Researcher: The target is the tRNA-binding domain of the phenylalanine--tRNA ligase beta subunit from Streptococcus pyogenes serotype M3.

Target sequence: AEGLSKLVVGHVLSCEDVPETHLHLCQVDTGDETPRQIVCGAPNVKAGIKVIVAVPGARIADNYKIKKGKIRGMESLGMICSLQELGLSDSIIPKEFSDGIQILPDEAVPGDAIF

Starting nanobody: AVQLQASGGGFVQPGGSLRLSCAASGFTFSTHIMGWFRQAPGKEREFVSAITSSGGRTYYADSVKGRFTISRDNSKNTVYLQMNSLRAEDTATYYCAAIFVMGIDTSDGVVYWGQGTQVTVSS

Backbone model:
């Protein structure tokens, strides 16, 4: 939790497979006027879920700064995070789900701060 | 300081085997996807294999499927690549890497790079 900043709730509005990759091109509502395009390689990302989004400028584990950029030529305006990438150990989650992004309760409100 | 120290490379005949190791320090190893990339002279660095933080999922480039096996030991902060049935085209410098999930099979997702270890497959 130390050094984490600019983490917000996101609602994945759409999630399209990128051919010949393990990547998904997502449109994510982070509480802004328009959704953010975010590329995600997690096996469990799909439309309809609530997620943790590190927006550009965010700090995650090891004080790593998230920047907007391109993944395989596709613009990505943030990162959908796992707890592991935030530096948070989560031994409570069953092992078959521990290798993906963190899914939040349906009640989570897009744009709300996390931490 | 982050260090990813790869070892286990060497000279081997076609059909032979090698096992690469990569010892990590300076970051929380168990929270990262770990992977291997390789670069042959005159070619771009290419993805070889990746393994999720728990070891529950593994990924392989088509060119190495069935011949290479990635594994990890989180208690030793080490990732391994068992390379069997080696071919001349496997000759390259092999780099271990820590990876974010957003770019799991691309260098665009690499957080930390290792120094590399040379593998040469020649008769």
């Amino acid at each position: 939790a130390e050094g984490l900043s600019k983490l917000v709730v996101g609602h994945v509005l759409s999630c399209e497979d990128v051919p010949e990759t393990h990547l998904h091109l997502c449109q994510v509502d982070t509480g802004d006027e328009t959704p953010r395009q975010i590329v995600c390689g997690a096996p469990n990302v799909k439309a309809g879920i609530k997620v943790i989004v590190a927006v550009p400028g965010a700090r995650i584990a090891d004080n790593y700064k998230i920047k907007k950029g391109k993944i395989r030529g596709m613009e990505s305006l943030g990162m959908i995070c796992s707890l592991q990438e935030l530096g948070l150990s989560d031994s409570i989650i069953p092992k078959e789900f521990s290798d993906g992004i963190q899914i939040l309760p349906d009640e989570a409100v897009p744009g709300d701060a996390i931490f | 300081a982050v260090q990813l120290q790869a070892s286990g490379g060497g000279f081997v005949q076609p059909g032979g085997s090698l096992r690469l190791s990569c010892a990590a320090s300076g970051f929380t190893f168990s929270t990262h996807i770990m992977g291997w990339f390789r670069q042959a002279p005159g070619k771009e660095r290419e993805f070889v294999s990746a393994i999720t933080s728990s070891g529950g999922r593994t990924y392989y480039a088509d060119s190495v499927k069935g011949r290479f096996t990635i594994s990890r030991d989180n208690s030793k902060n080490t990732v391994y690549l068992q390379m069997n049935s080696l071919r001349a085209e496997d000759t390259a410098t092999y780099y271990c890497a820590a990876i974010f999930v957003m770019g799991i099979d691309t260098s665009d997702g690499v957080v930390y790079w290792g120094q590399g270890t040379q593998v040469t497959v020649s008769s």

Where does the binder sit?

Modeller: Structures and binding effects here are computed, not measured, and may be mistaken. Numbering runs sequentially along each chain, without an antibody scheme. The site includes the target's Gly41 to Pro43 loop, acidic Glu85 and Asp99, and the nonpolar surfaces of Tyr64, Ile71 and Met79. The binder's CDR3 covers most of it, while CDR2 reaches target His22 and Asp99, and CDR1 meets target Gln84.

Researcher: Does p.His32Arg make this nanobody a better binder?

Modeller: No, it is predicted to be about the same. In CDR1, histidine grazes target Asp62, whereas arginine forms a salt bridge with it. The cost of pulling both charges out of water may cancel the attraction. The starting design remains the incumbent, our best so far.

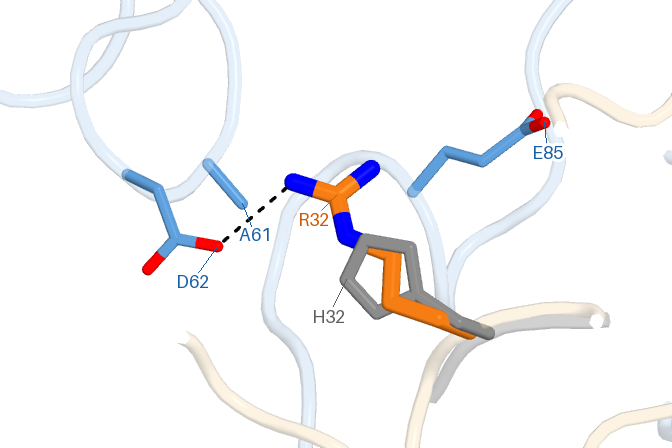
p.His32Arg near target Ala61, Asp62 and Glu85, with the old side chain gray, the new one orange and target residues blue. Here and below, any dashes link polar atoms that lie close in one sampled model; only those that persist from model to model count as bonds in the text.

Researcher: Rate p.Tyr59Lys: helps, hurts, or neutral?

Modeller: It hurts predicted binding. The CDR2 tyrosine rests against target His22, and a flexible, charged lysine may replace that ring poorly. The variant cannot be placed reliably, so its contacts are unknown.

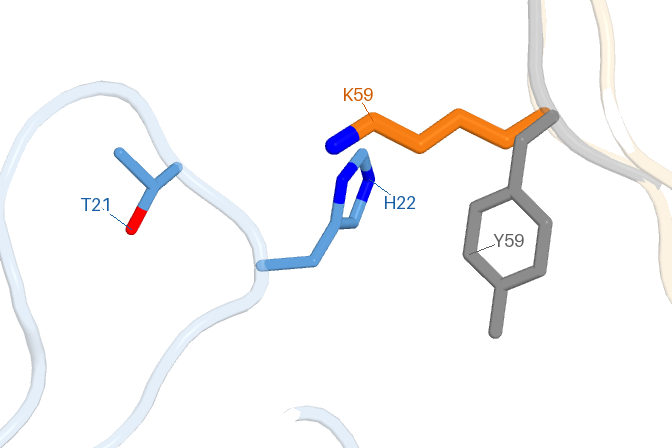
p.Tyr59Lys laid onto the earlier pose, beside target Thr21 and His22.

Researcher: If p.Thr106Gln were made, would binding suffer?

Modeller: Yes, it is expected to suffer. This CDR3 threonine lies against target Arg72. A compact side chain may fit better there, but the variant's pose is too uncertain to show why.

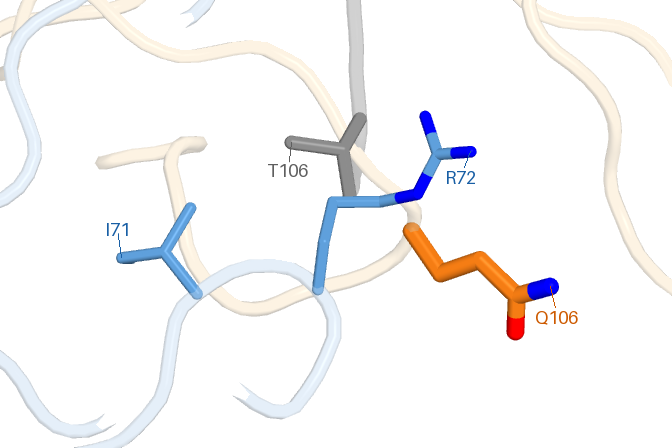
p.Thr106Gln laid onto the earlier pose, beside target Ile71 and Arg72.

Researcher: What's the likely effect of p.His32Arg/p.Val101Trp/p.Val111Gln?

Modeller: A large predicted gain, and this variant becomes the incumbent. In CDR3, Trp101 keeps valine's backbone hydrogen bonds to target Gly41 and Glu85, and extends its packing to target Pro43, Asp99 and Gly100. Binder Gln111 lies against target Tyr64 as valine does, binder Arg32 only brushes target Gln84, and binder Met102 gains contact with target Ile71. The broad indole ring plausibly fills space that valine leaves empty, though this variant cannot apportion credit among the mutations.

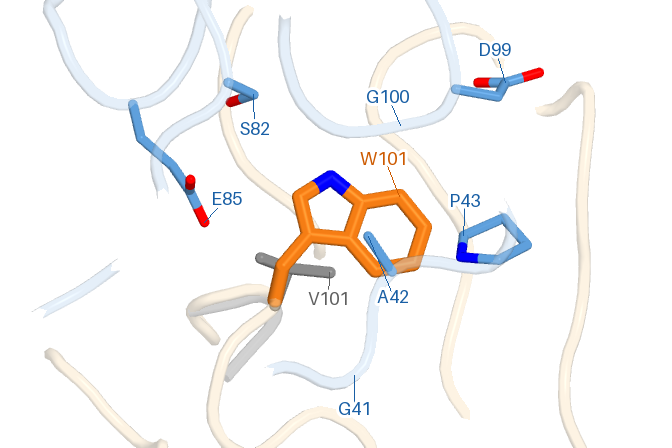
p.Val101Trp among target Gly41, Ala42, Pro43, Glu85, Asp99 and Gly100.

Researcher: If p.Phe100Ser/p.Gly103Ala were the only difference from the incumbent, would binding remain the same?

Modeller: No, it is predicted to increase, and both CDR3 mutations carry forward. Serine gives up phenylalanine's packing against target Ile60, Tyr64, Met79 and Glu85, only skimming the last two. Alanine's methyl settles against target Ile71, which glycine hardly reaches. Binder Trp101 also picks up target Ile101, and binder Met102 target Ile66. Less bulk may let the loop seat better, or the methyl may supply the gain.

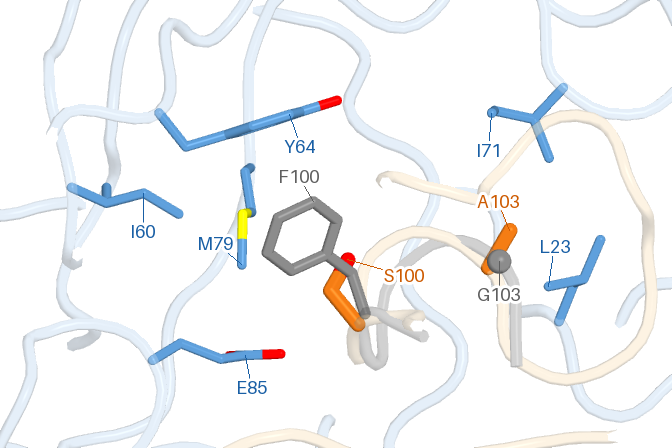
p.Phe100Ser/p.Gly103Ala with target Ile60, Tyr64, Ile71, Met79 and Glu85.

Researcher: Does p.Phe27Asn/p.Ser54Tyr/p.Trp101Met make it a better binder?

Modeller: No, a far worse one in the predictions. Methionine keeps the backbone hydrogen bonds, but its packing shrinks to target Ala42 and Gly100. Binder Tyr54 trades serine's hydrogen bonds with target Asp90 and Asp99 for packing against target Asp90 and Ser98. Binder Asn27 loses a faint contact with target Asp62, and CDR1 sheds hydrogen bonds to target Asp62 and Gln84. Losing the indole is one plausible cause among several.

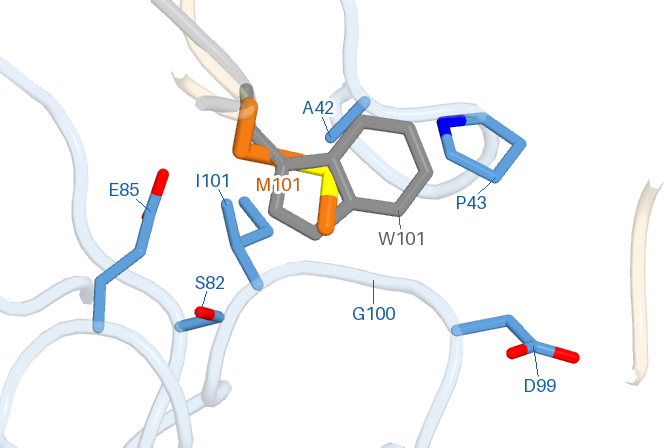
p.Trp101Met among target Ala42, Pro43, Glu85, Asp99, Gly100 and Ile101.

Researcher: Rate p.Met102Arg: helps, hurts, or neutral?

Modeller: Neutral, as modelled, so methionine stays. It contacts target Ile66, Ile71 and Met79. Arginine keeps the last and hydrogen-bonds to the backbone of target Lys67 and Ser76, apparently an even exchange of nonpolar packing for polar bonds.

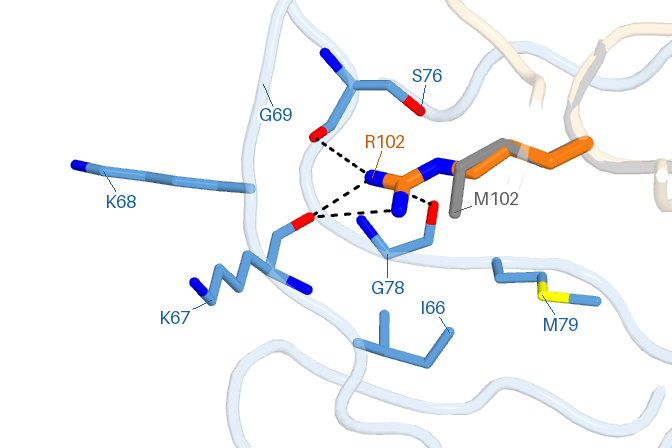
p.Met102Arg near target Ile66, Lys67, Ser76 and Met79.

Researcher: If p.Thr31Ala were made, would binding suffer?

Modeller: No, predicted binding actually improves, giving a new incumbent. The CDR1 threonine presses against target Gln84 and hydrogen-bonds to its backbone, while alanine only brushes target Ala61, Gln84 and Glu85. Elsewhere, binder Ser53 now meets target Gln84, the backbone of binder Gly56 bonds to target Asp99, and binder Ser100 meets target Met79, though binder Met102 leaves target Ile66 and Ile71. A smaller residue may let the neighbouring loops settle more favorably.

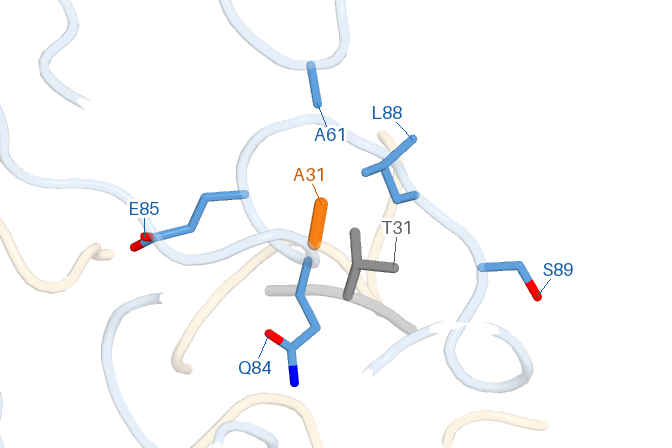
p.Thr31Ala near target Ala61, Gln84 and Glu85.

Researcher: What's the likely effect of p.Ser30Tyr?

Modeller: Likely no real change in computed binding, so it is not kept. The CDR1 serine grazes target Gln84, and tyrosine reaches the backbone of target Gly87 with a hydrogen bond. The bond from binder Gly56 to target Asp99 disappears, perhaps offsetting that.

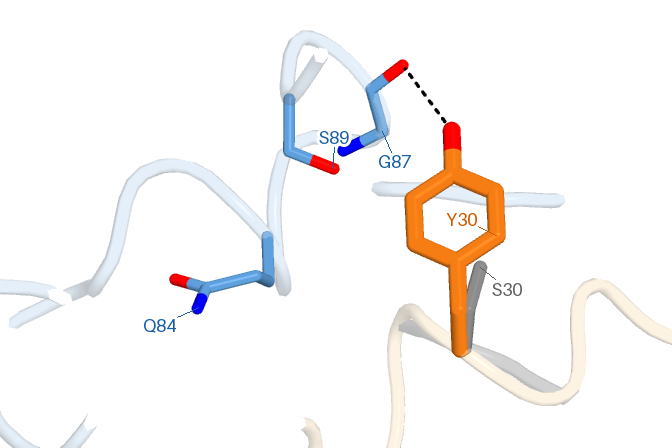
p.Ser30Tyr near target Gln84, Gly87 and Ser89.

Researcher: With p.Thr52Gly/p.Tyr59His as the only difference, would binding remain the same?

Modeller: No, it is predicted to fall sharply. Glycine lacks threonine's hydroxyl and loses the hydrogen bond to target Asp99. Histidine still lies against target His22, as tyrosine does, and binder Ser54 gains a bond to target Ser98. The lost bond and a floppier CDR2 could explain the drop, but the ring swap may contribute.

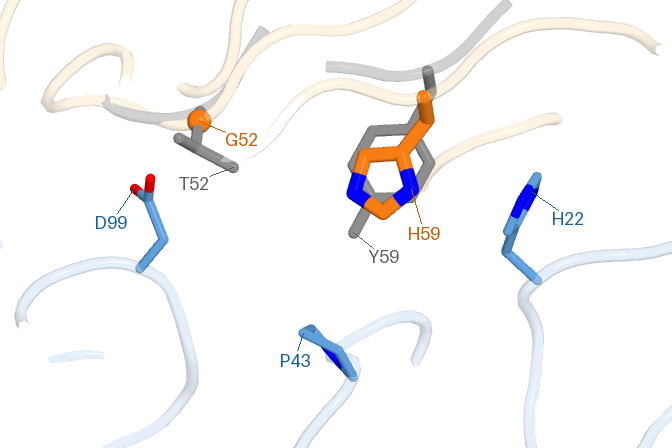
p.Thr52Gly/p.Tyr59His with target His22, Pro43 and Asp99.

Researcher: Does p.Ala103Val make it a better binder?

Modeller: No, it is modelled as far worse. Alanine sits snugly against target Ile71, yet the larger valine scarcely contacts it. That suggests a tight spot where a branched side chain cannot sit as a methyl does.

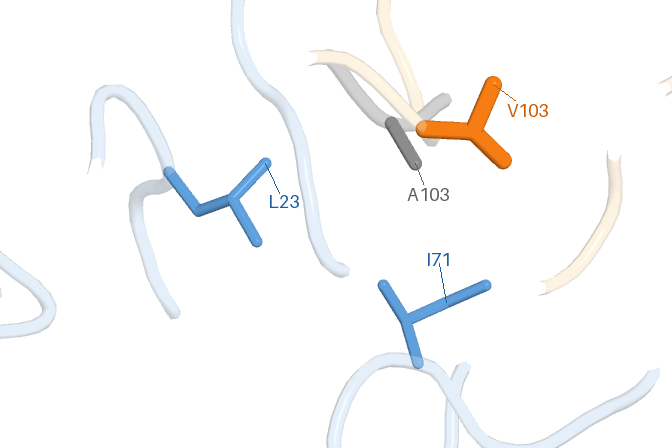
p.Ala103Val beside target Leu23 and Ile71.

Researcher: Rate p.Arg32Lys/p.Ser54Lys: helps, hurts, or neutral?

Modeller: It hurts, by prediction. In the incumbent, Arg32 forms a salt bridge with target Asp62 and bonds to the backbone of target Ala61, whereas lysine merely brushes target Ile60. Binder Lys54 loses serine's hydrogen bond to target Asp99, and binder Ser53 leaves target Gln84. Positive charge near acidic residues seems no substitute for well-placed hydrogen bonds, though either mutation could be responsible.

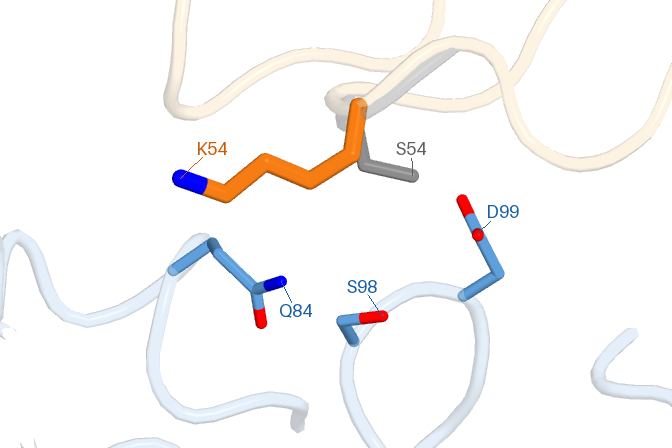
p.Ser54Lys near target Gln84, Ser98 and Asp99.

Researcher: If p.Trp101Asn were made, would binding suffer?

Modeller: Yes, predicted binding suffers. Asparagine preserves the backbone hydrogen bonds and adds a side-chain bond to target Glu85, but gives up packing against target Gly41, Pro43, Asp99 and Gly100. As a lone mutation, it supports the inference that tryptophan's broad surface is worth more than an extra polar bond.

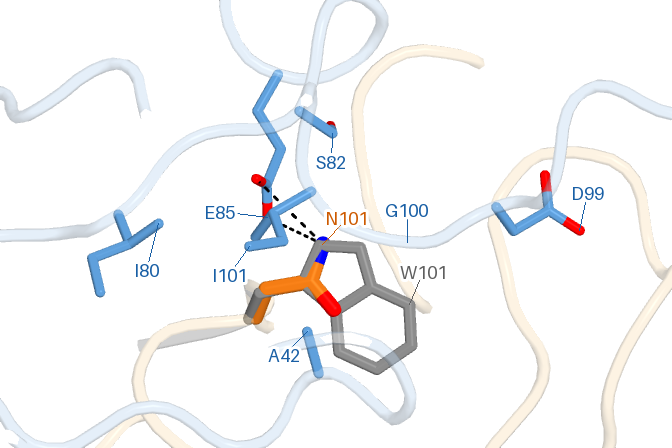
p.Trp101Asn among target Ala42, Glu85, Asp99, Gly100 and Ile101.

Researcher: What's the likely effect of p.Ser100Asp?

Modeller: A large loss in expected binding. Both side chains contact target Met79, but aspartate brings a negative charge near target Glu85. Binder Trp101 loses its packing against that glutamate, and binder Ala103 comes away from target Ile71, so repulsion may be unsettling CDR3.

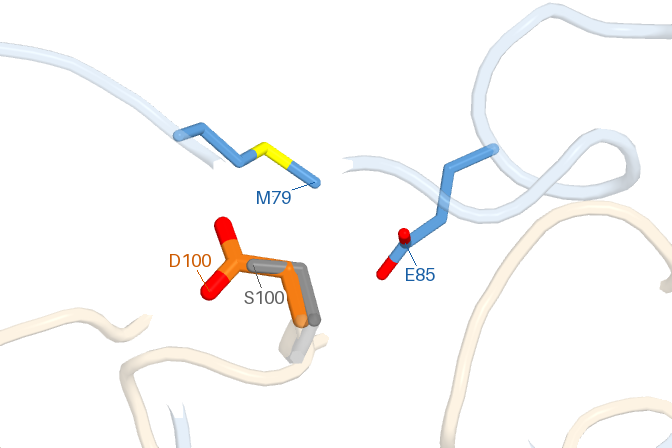
p.Ser100Asp beside target Met79 and Glu85.

Researcher: If only p.Phe27Pro/p.Ala31Gly set a variant apart from the incumbent, would binding remain the same?

Modeller: No, it is computed to decrease. Proline loses phenylalanine's light contact with target Asp62, and glycine, like alanine, only skims the area around target Gln84. Nearby, binder Thr28 loses its backbone bond to target Asp62, and binder Arg32 its bond to target Ala61. Proline restricts a backbone and glycine loosens it, so either might reshape CDR1.

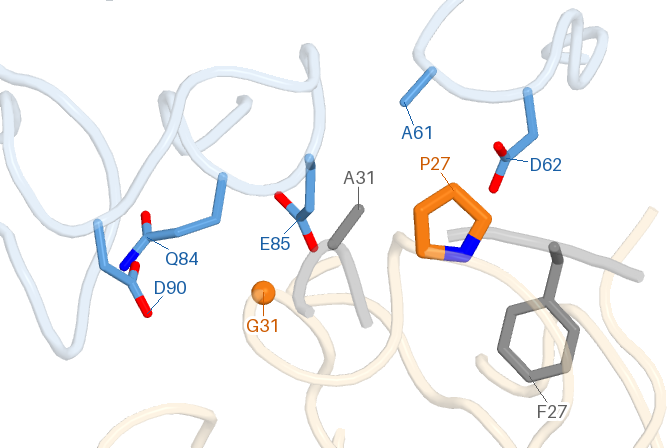
p.Phe27Pro/p.Ala31Gly with target Ala61, Asp62, Gln84, Glu85 and Asp90.

Researcher: Does p.Thr28Tyr/p.Trp101Gln/p.Gln111Tyr make it a better binder?

Modeller: No, the prediction is a far worse one. Binder Gln101 retains the backbone bonds but packs only against target Ala42. Binder Tyr28 loses threonine's side-chain bond to target Asp62 while reaching target Gly87. Binder Tyr111 keeps target Tyr64, adds target Ile60 and bonds to target Glu85. These additions may be too little to replace the indole's packing, though the effects are not separated.

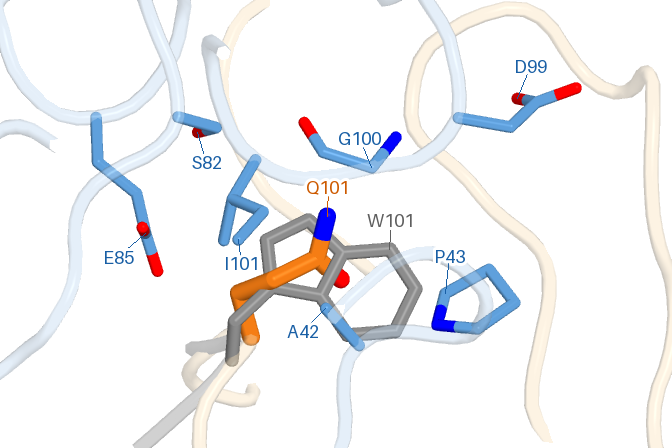
p.Trp101Gln among target Ala42, Pro43, Glu85, Asp99, Gly100 and Ile101.

Researcher: Rate p.Ala103Ile/p.Gly109Trp/p.Gln111Tyr: helps, hurts, or neutral?

Modeller: It hurts predicted binding greatly. Isoleucine keeps alanine's contact with target Ile71, and tyrosine again adds target Ile60 and Glu85. Binder Trp109 only grazes target Lys67, where glycine grazes target Ile71. Elsewhere CDR3 loses packing against target Met79 and Gly41, and binder Asp105 loses its backbone bond to target Arg72. Added bulk may displace the loop, but no single mutation can be blamed.

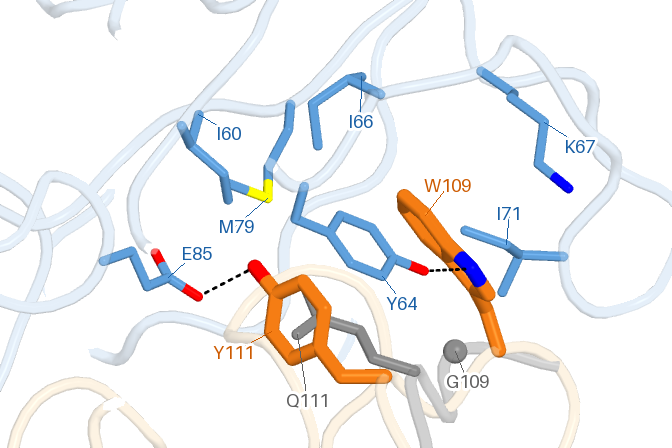
p.Gly109Trp/p.Gln111Tyr with target Ile60, Tyr64, Lys67, Ile71 and Glu85.

Researcher: Which design comes out best overall?

Modeller: The incumbent carrying p.Thr31Ala/p.His32Arg/p.Phe100Ser/p.Val101Trp/p.Gly103Ala/p.Val111Gln. It is predicted to bind far better than the starting design, and its interface is modelled with confidence.

Final sequence: AVQLQASGGGFVQPGGSLRLSCAASGFTFSARIMGWFRQAPGKEREFVSAITSSGGRTYYADSVKGRFTISRDNSKNTVYLQMNSLRAEDTATYYCAAISWMAIDTSDGVQYWGQGTQVTVSS

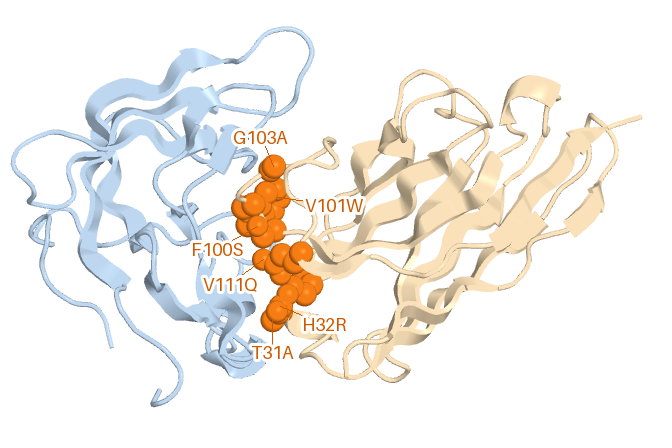
The whole final complex, with the target pale blue, the binder pale orange and side chains that differ from the start as orange spheres.

Researcher: What does this target want from a binder?

Modeller: The predictions favor tryptophan at binder position 101, its backbone bonded to target Gly41 and Glu85 and its packing spanning the target loops around Ala42 and Gly100. They favor small residues nearby: uncharged serine at binder 100 against target Met79, and alanine at binder 103 against target Ile71. Binder 102 accepts either methionine or arginine.

Around that core, the preferred design meets target Asp99 with the hydroxyls of binder Thr52 and Ser54, and target Asp62 with binder Thr28 and Arg32, although that arginine alone brings no predicted gain at the start. It has alanine at binder 31, binder Tyr59 against target His22, and binder Thr106 against target Arg72.

The predictions argue against a smaller residue at binder 101, negative charge at 100, branching at 103, lysine at 59 and glutamine at 106. Less certainly, since those mutations come in combinations, they disfavor removing the hydroxyls at binder 52 and 54 or putting proline or glycine at binder 27 and 31. An added hydrogen bond or a larger side chain appears worthwhile only when the rest of the interface stays seated.